Redesigning a minibinder for ribosomal-protein-alanine N-acetyltransferase

The target is ribosomal-protein-alanine N-acetyltransferase from the Terrabacteria group.

Target sequence: MSYKFEKMTQKEAEEIAYGWHYDGEYAFYNMEADKEDLAEFLDPQFRGETVFTALKEEAVAGFFSISRSDDGVCEIGLGMRPDLTGNGKGTDFLKDGLSFVINQFKPNKITLSVAAFNQRAIKVYMKNGFTAIDKFMQDTNGGTYEFLRMEYNVE

Starting minibinder: MEMFDRMTPHDQRLMLRVLRRGRELRDNGGTEEEFERVAILLKVLERFYLRDNEGPNGYFRPLNYI

Predicted starting complex, target first:
């Protein structure tokens, strides 16, 4: 694995929340784009022990958020540092993150939800074993957006 | 009140802390930003409640960008 995962520190959370800005339509993913997401991410008690920083060569490269349920399902969120996105690095980042989640939490299934417009990310997820299972509408960023729920079955 | 009683014990503790913070700001003064953060965190807890008690129709924020 080229990425190392550690529990996110407050300093790292603040760097990501205020410093990471994505281009064009991907500004949707700026943490500052939704006040509720920003407040949740910045509060250490709300963030708890569910968010992990991904380091590459000791530099912050991305993060994974893991929500566990009693039925052996882990729902994940993830993101890469803006300058690393769109450069073919998503597959290795995803593979390393999935290995981390599987080893740490031993789930039987991993799910995620991705904005329907983000076809680049959906393509990476499909290529790496995720399949679409549902669509839903969710309020975020002051609007209502379509999301695709995807799952990965752990062997 | 009904919402609070149906929240997980963990989320109940978070809600009590947020409400306590709100009372401290009311009694001792606070900035507009501090009051706004309290209000926003209460909305986040409502989303947790909806997710936990309304299943797939609840709200959550997916963080999915590669």
């Amino acid at each position: 694995m080229s990425y190392k995962f550690e529990k996110m520190t407050q300093k790292e959370a603040e760097e990501i929340a205020y410093g990471w800005h994505y281009d064009g339509e991907y500004a949707f993913y700026n943490m500052e784009a939704d006040k509720e997401d920003l407040a949740e991410f910045l509060d250490p008690q709300f963030r708890g022990e569910t968010v992990f920083t991904a380091l590459k060569e000791e530099a912050v490269a991305g993060f994974f958020s893991i929500s566990r349920s009693d039925d052996g399902v882990c729902e994940i969120g993830l993101g890469m540092r803006p300058d690393l996105t769109g450069n073919g690095k998503g597959t290795d980042f995803l593979k390393d993150g999935l290995s981390f989640v599987i080893n740490q939490f031993k789930p039987n299934k991993i799910t995620l939800s991705v904005a329907a417009f983000n076809q680049r990310a959906i393509k990476v997820y499909m290529k790496n074993g995720f399949t679409a299972i549902d669509k839903f509408m969710q309020d975020t960023n002051g609007g209502t957006y379509e999301f695709l729920r995807m799952e990965y079955n752990v062997e | 009140m009904e919402m609070f009683d149906r929240m997980t014990p963990h989320d109940q503790r978070l809600m009590l802390r947020v409400l306590r913070r709100g009372r401290e700001l009311r009694d001792n003064g606070g900035t507009e930003e501090e009051f706004e953060r309290v209000a926003i965190l209460l909305k986040v807890l409502e989303r947790f409640y909806l997710r936990d008690n309304e299943g797939p129709n609840g709200y959550f924020r997916p963080l999915n960008y590669i």

All structures and effects on binding here are computational predictions, not measurements.

Would swapping the starting design for the p.Tyr65Asn mutant improve predicted binding? Yes, and it becomes the working design. In the binder's C-terminal loop, Tyr65 lies against target Tyr22, Tyr26, Tyr29, Thr85 and Arg120. Asparagine keeps only the Tyr29 packing, but retains hydrogen bonds to target Arg120 and the backbone of Leu78 and Met80, and trades one to Thr85 for one to Asn118. A compact amide seems to suit this polar spot better than a large ring.

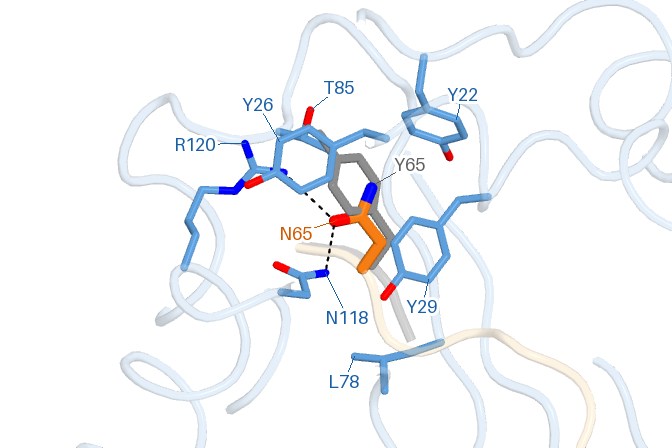
The p.Tyr65Asn change near target Tyr29, Asn118 and Arg120, with the old side chain gray, the new one orange and target residues blue. In every panel, a dashed line is a polar contact in that particular model; the text goes by what most predictions agree on, which may be fewer bonds.

Is a mutant with p.Lys43Ser, p.Leu45Lys, p.Phe48Ser and p.Tyr59Phe expected to hold on as well? No, far less well. In the working design, the first three positions, on helix 2, cover target Glu36, Glu40 and Phe46, while loop residue Tyr59 hydrogen-bonds to target Asp37 and Thr140. The changes remove nonpolar surface and a hydroxyl, but the mutant has no reliable pose, and no single change can be blamed.

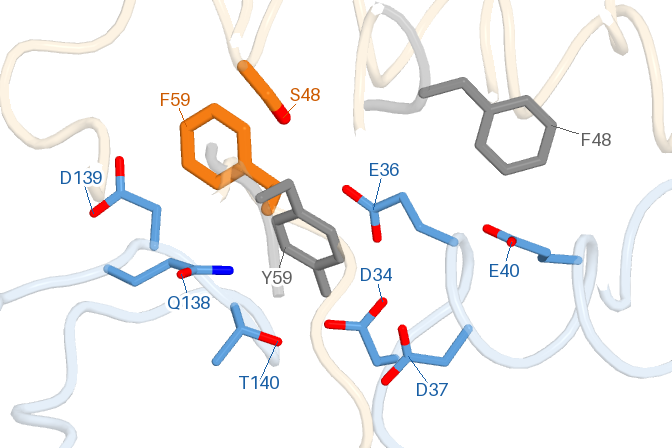
The p.Tyr59Phe and p.Phe48Ser changes near target Asp37, Glu40 and Thr140.

Do p.Leu14Ile and p.Asn64Gln together help or hurt? They hurt predicted binding badly. Leu14, on helix 1, rests on target Gln45 and Phe46, and loop residue Asn64 hydrogen-bonds to the backbone of target Leu78 and Ser113. Either altered branching or a longer amide could spoil the fit, but the mutant's placement is too uncertain to tell.

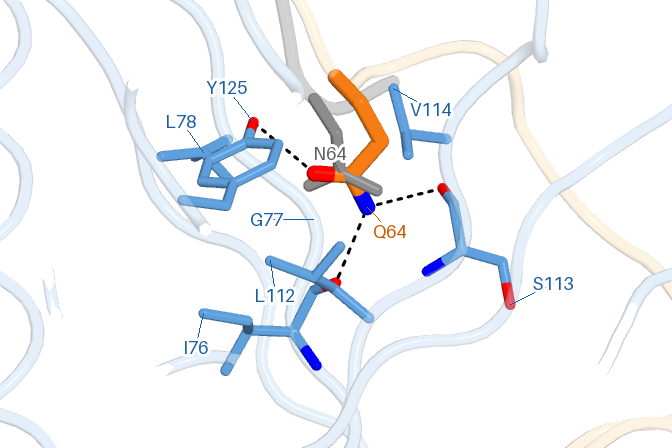
The p.Asn64Gln change near target Leu78, Ser113 and Tyr125.

What does p.Asn64His do to modelled binding? It impairs it, leaving no dependable pose. Asn64 fits among target Leu78, Leu112, Val114 and Tyr125, where a bulkier ring probably cannot reproduce the small amide's bonds to the target backbone.

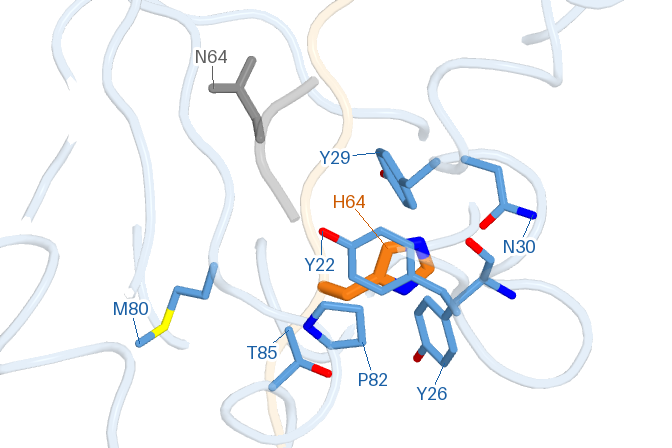
The p.Asn64His mutant laid onto the earlier design's pose, with target Tyr22, Tyr26 and Tyr29.

Is p.Arg61Tyr predicted to be at least as good as the working design? No, it falls far short, and its position on the target is unresolved. Loop residue Arg61 touches target Asp37 and forms a salt bridge with Glu40. Giving up a positive charge at this acidic patch, with nothing else changed, may be the cost.

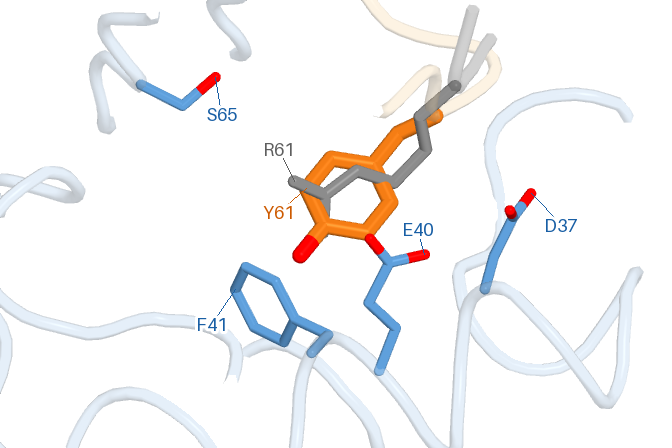
The p.Arg61Tyr change near target Asp37 and Glu40.

Would switching to p.Phe60Arg with p.Leu63Trp improve predicted binding? No, it is a lateral move. In the loop, Phe60 covers target Glu75, Ser113 and Phe136, whereas arginine only grazes Glu40 and Glu75. Leu63 touches target Phe63 and Gly77, whereas tryptophan spreads across Met31, Asp37, Phe41, Phe63 and Ser65. The working design stays.

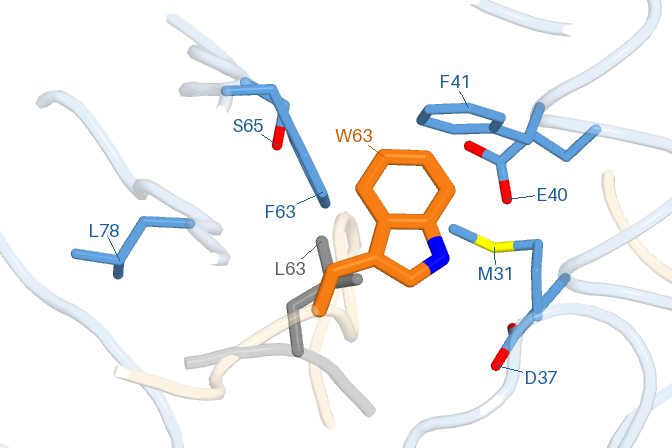
The p.Leu63Trp change among target Met31, Phe41 and Phe63.

With p.Leu63Trp alone, is the binder expected to hold on as well? Yes, about equally well, and the change is not kept. Tryptophan reaches the same residues and adds hydrogen bonds to target Asp37 and the Leu78 backbone. However, binder Asn64 loses its backbone-to-backbone bond with Leu78, and binder Tyr59 and Arg61 stop packing on Asp37. The pocket apparently accepts the ring at some cost to its neighbors.

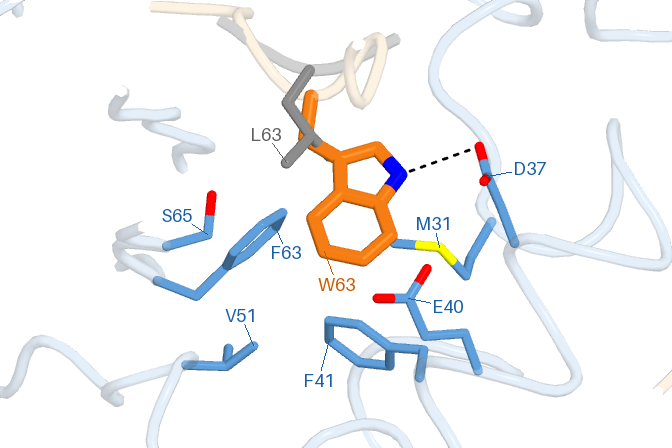
The p.Leu63Trp change with target Met31, Asp37, Phe41 and Phe63.

Does p.Phe60Lys help or hurt? It hurts predicted binding, and no trustworthy pose emerges. Lysine might pair with target Glu75, but its thin, flexible chain may cover Ser113 and Phe136 less well than a side chain with a broad, flat end.

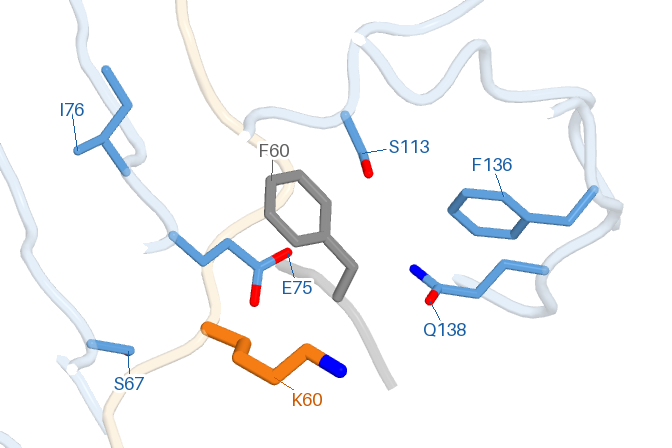
The p.Phe60Lys mutant laid onto the earlier design's pose, near target Glu75, Ser113 and Phe136.

What is the computed effect of p.Glu36Arg? It severely impairs binding. Binder Glu36, on helix 2, forms a salt bridge with target Lys35. The mutant cannot be placed reliably, but reversing the charge would plausibly turn that attraction into repulsion.

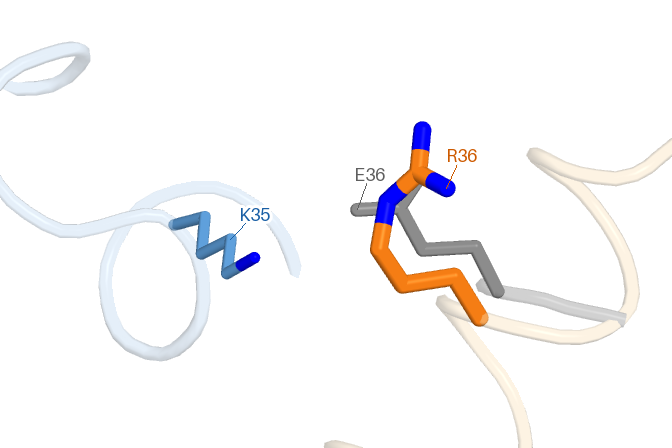
The p.Glu36Arg mutant laid onto the earlier design's pose, beside target Lys35.

Does p.Leu14Phe clear the bar set by the working design? No, predicted binding falls well below it, with no settled pose. Leucine lies against target Gln45 and Phe46, and a rigid aromatic ring may be too bulky there.

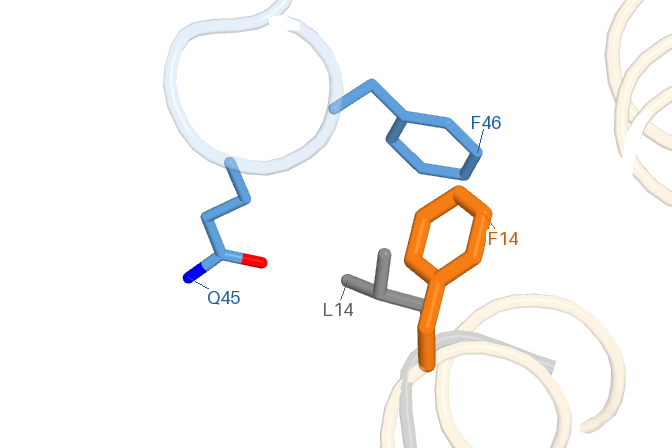
The p.Leu14Phe mutant laid onto the earlier design's pose, beside target Gln45 and Phe46.

Would adopting p.Leu41Tyr, p.Phe48Arg, p.Phe60Arg and p.Arg61Tyr improve predicted binding? Yes, and this mutant becomes the working design. On helix 2, Tyr41 and Arg48 preserve their predecessors' packing on target Phe46. Tyr41 adds a hydrogen bond to target Asp43, and Arg48 adds a salt bridge to Glu40 and a bond to the Phe46 backbone. Arg60 keeps phenylalanine's contacts and pairs with target Glu75, despite the nearby positive Arg149. Tyr61 hydrogen-bonds to target Glu40. It was very damaging alone, so Arg48 may be taking over the salt bridge, though no change can be credited individually.

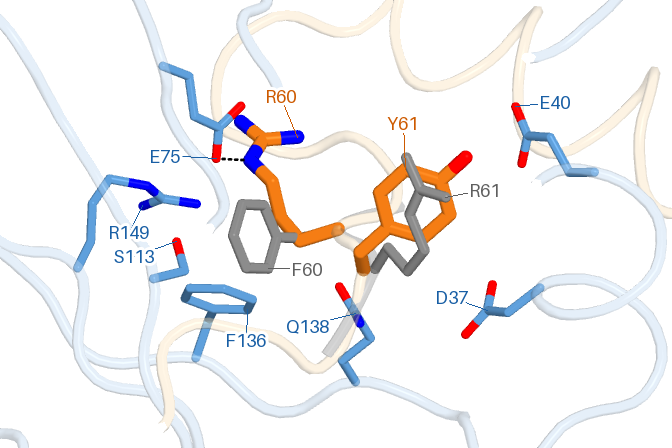
The p.Phe60Arg and p.Arg61Tyr changes near target Asp37, Glu40, Glu75 and Arg149.

Is a mutant with p.His10Leu and p.Leu63Trp expected to hold on as well? Yes, and far better, so both changes carry forward. On helix 1, His10 packs against target Gln45, which leucine only brushes. Tryptophan keeps the contacts with target Phe63 and Gly77 and adds Met31, Phe41 and Ser65. Filling this largely nonpolar pocket is a tempting explanation, but tryptophan alone was neutral earlier, so Leu10 or the remodelled surroundings may matter too.

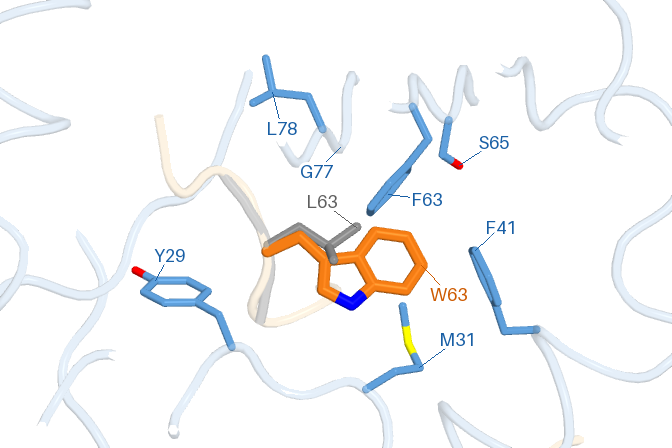
The p.Leu63Trp change among target Met31, Phe41, Phe63 and Gly77.

Does p.Arg48Phe help or hurt? It hurts predicted binding greatly. The restored phenylalanine still packs on target Glu40 and Phe46, but loses arginine's salt bridge and its bond to the target backbone. With binder position 61 now uncharged, target Glu40 probably depends on Arg48 for a positive partner.

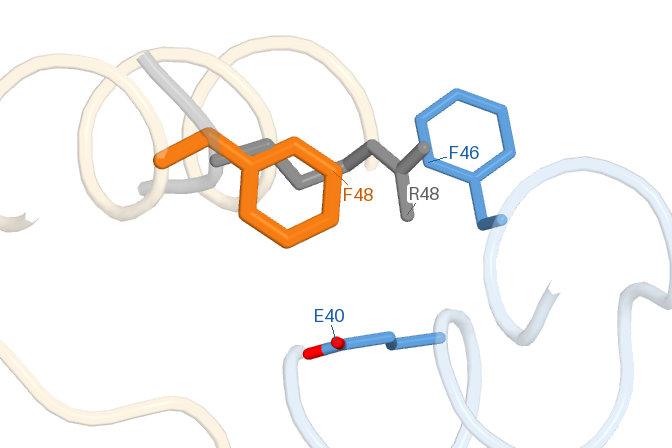
The p.Arg48Phe change beside target Glu40 and Phe46.

What do p.Val44Arg and p.Pro62Ile do to modelled binding? They impair it sharply, and the pose becomes uncertain. Val44 sits on helix 2 against target Glu36, Glu40 and Phe46, while loop residue Pro62 meets target Phe28, Asn141 and Phe147. Arginine could crowd the first site, or losing proline could loosen the loop, but the two effects cannot be separated.

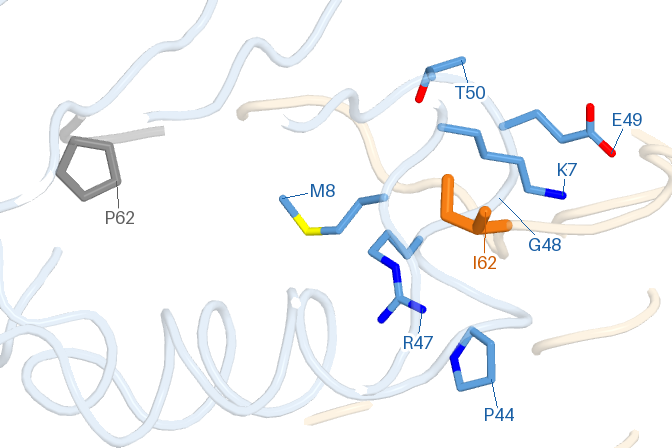
The p.Pro62Ile change, with the mutant laid onto the earlier design's pose and target Pro44, Arg47 and Glu49 drawn.

Does a mutant with p.Leu14Glu and p.Gly22Ala at least match the working design? Yes, it is predicted to surpass it, and takes its place. Glutamate keeps leucine's packing on target Gln45 and Phe46 and adds a hydrogen bond to Gln45, although it lies near the like-charged Asp43. Position 22 makes no steady target contact before or after, but alanine may stabilize helix 1. Either change could account for the gain.

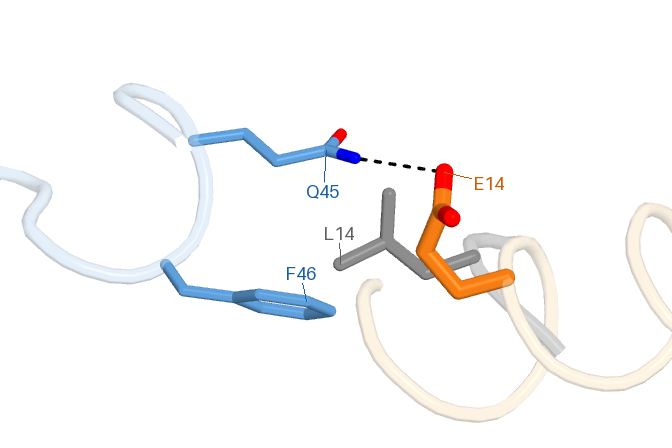
The p.Leu14Glu change beside target Gln45 and Phe46.

Would moving to p.Asp11Gly with p.Asn64Ile improve predicted binding? No, it is a large setback, without a credible pose. Asp11 scarcely meets target Phe46, but glycine could weaken helix 1. Isoleucine cannot make the side-chain hydrogen bonds of Asn64 to the target backbone. That fits the earlier losses at position 64, though this pair does not isolate it.

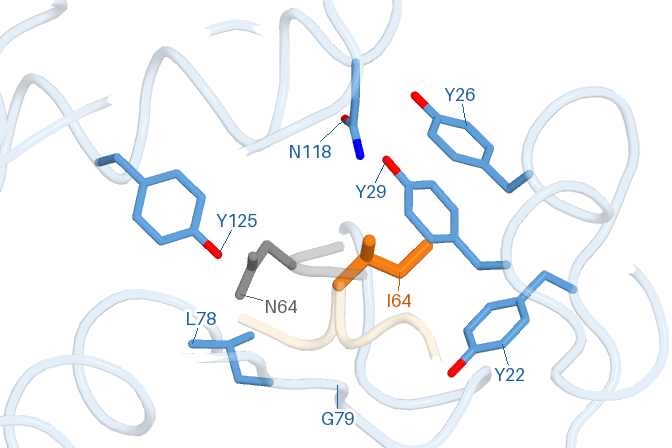
The p.Asn64Ile change, with the mutant laid onto the earlier design's pose, near target Leu78, Asn118 and Tyr125.

With p.Val44Phe, p.Arg51Lys, p.Tyr59Asn and p.Arg60His, is the binder expected to hold on as well? No, much less well, and it cannot be placed with confidence. The changes enlarge compact Val44, shorten Tyr59 where it reaches target Asp37 and Thr140, and replace both arginines that pair with target Glu75, including Arg51 on helix 2, which also bonds to Ser67. Any of these could contribute.

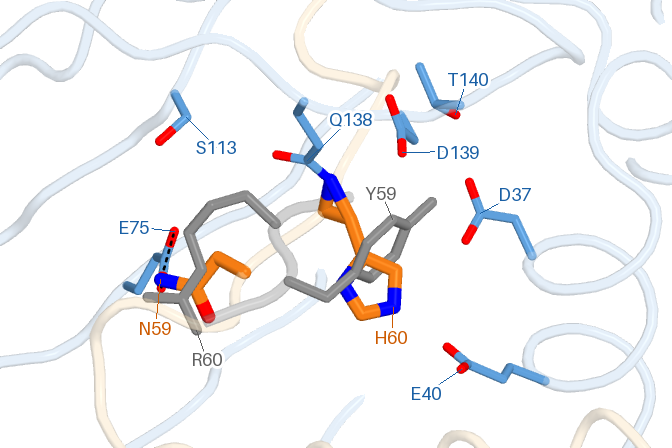
The p.Tyr59Asn and p.Arg60His changes near target Asp37, Glu75 and Thr140.

The best design overall carries p.His10Leu, p.Leu14Glu, p.Gly22Ala, p.Leu41Tyr, p.Phe48Arg, p.Phe60Arg, p.Arg61Tyr, p.Leu63Trp and p.Tyr65Asn. It is predicted to bind far better than the start, with a confidently modelled interface.

Final sequence: MEMFDRMTPLDQREMLRVLRRARELRDNGGTEEEFERVAIYLKVLERRYLRDNEGPNGYRYPWNNI

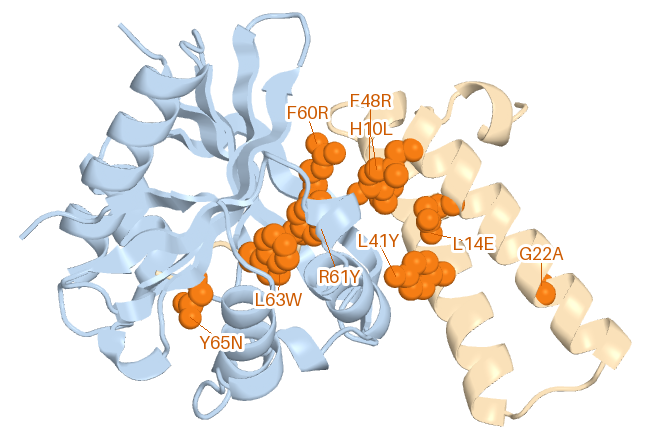
The whole final complex, with the target pale blue, the binder pale orange and side chains that differ from the start as orange spheres.

For this target, the predictions favor a binder loop with small amides at 64 and 65, bonding to the target's backbone and to its Asn118 and Arg120. Nonpolar residues flank them: Pro62, Trp63 against target Met31, Phe41 and Phe63, and the untested Ile66 against target Met80, Phe93 and Val124. They also favor matched charges, with binder Glu36 facing target Lys35, Arg48 facing Glu40, and Arg51 and Arg60 facing Glu75. Binder tyrosines at 41, 59 and 61 bond to target Asp43, Asp37 and Glu40, while compact Val44 and non-aromatic Glu14 lie against target Phe46.

The clearest things to avoid are replacing Asn64, reversing the charge at binder 36, putting phenylalanine at 14 or lysine at 60, and leaving target Glu40 without a positive partner. Many favored residues arrived in groups, so the predictions support them best in combination.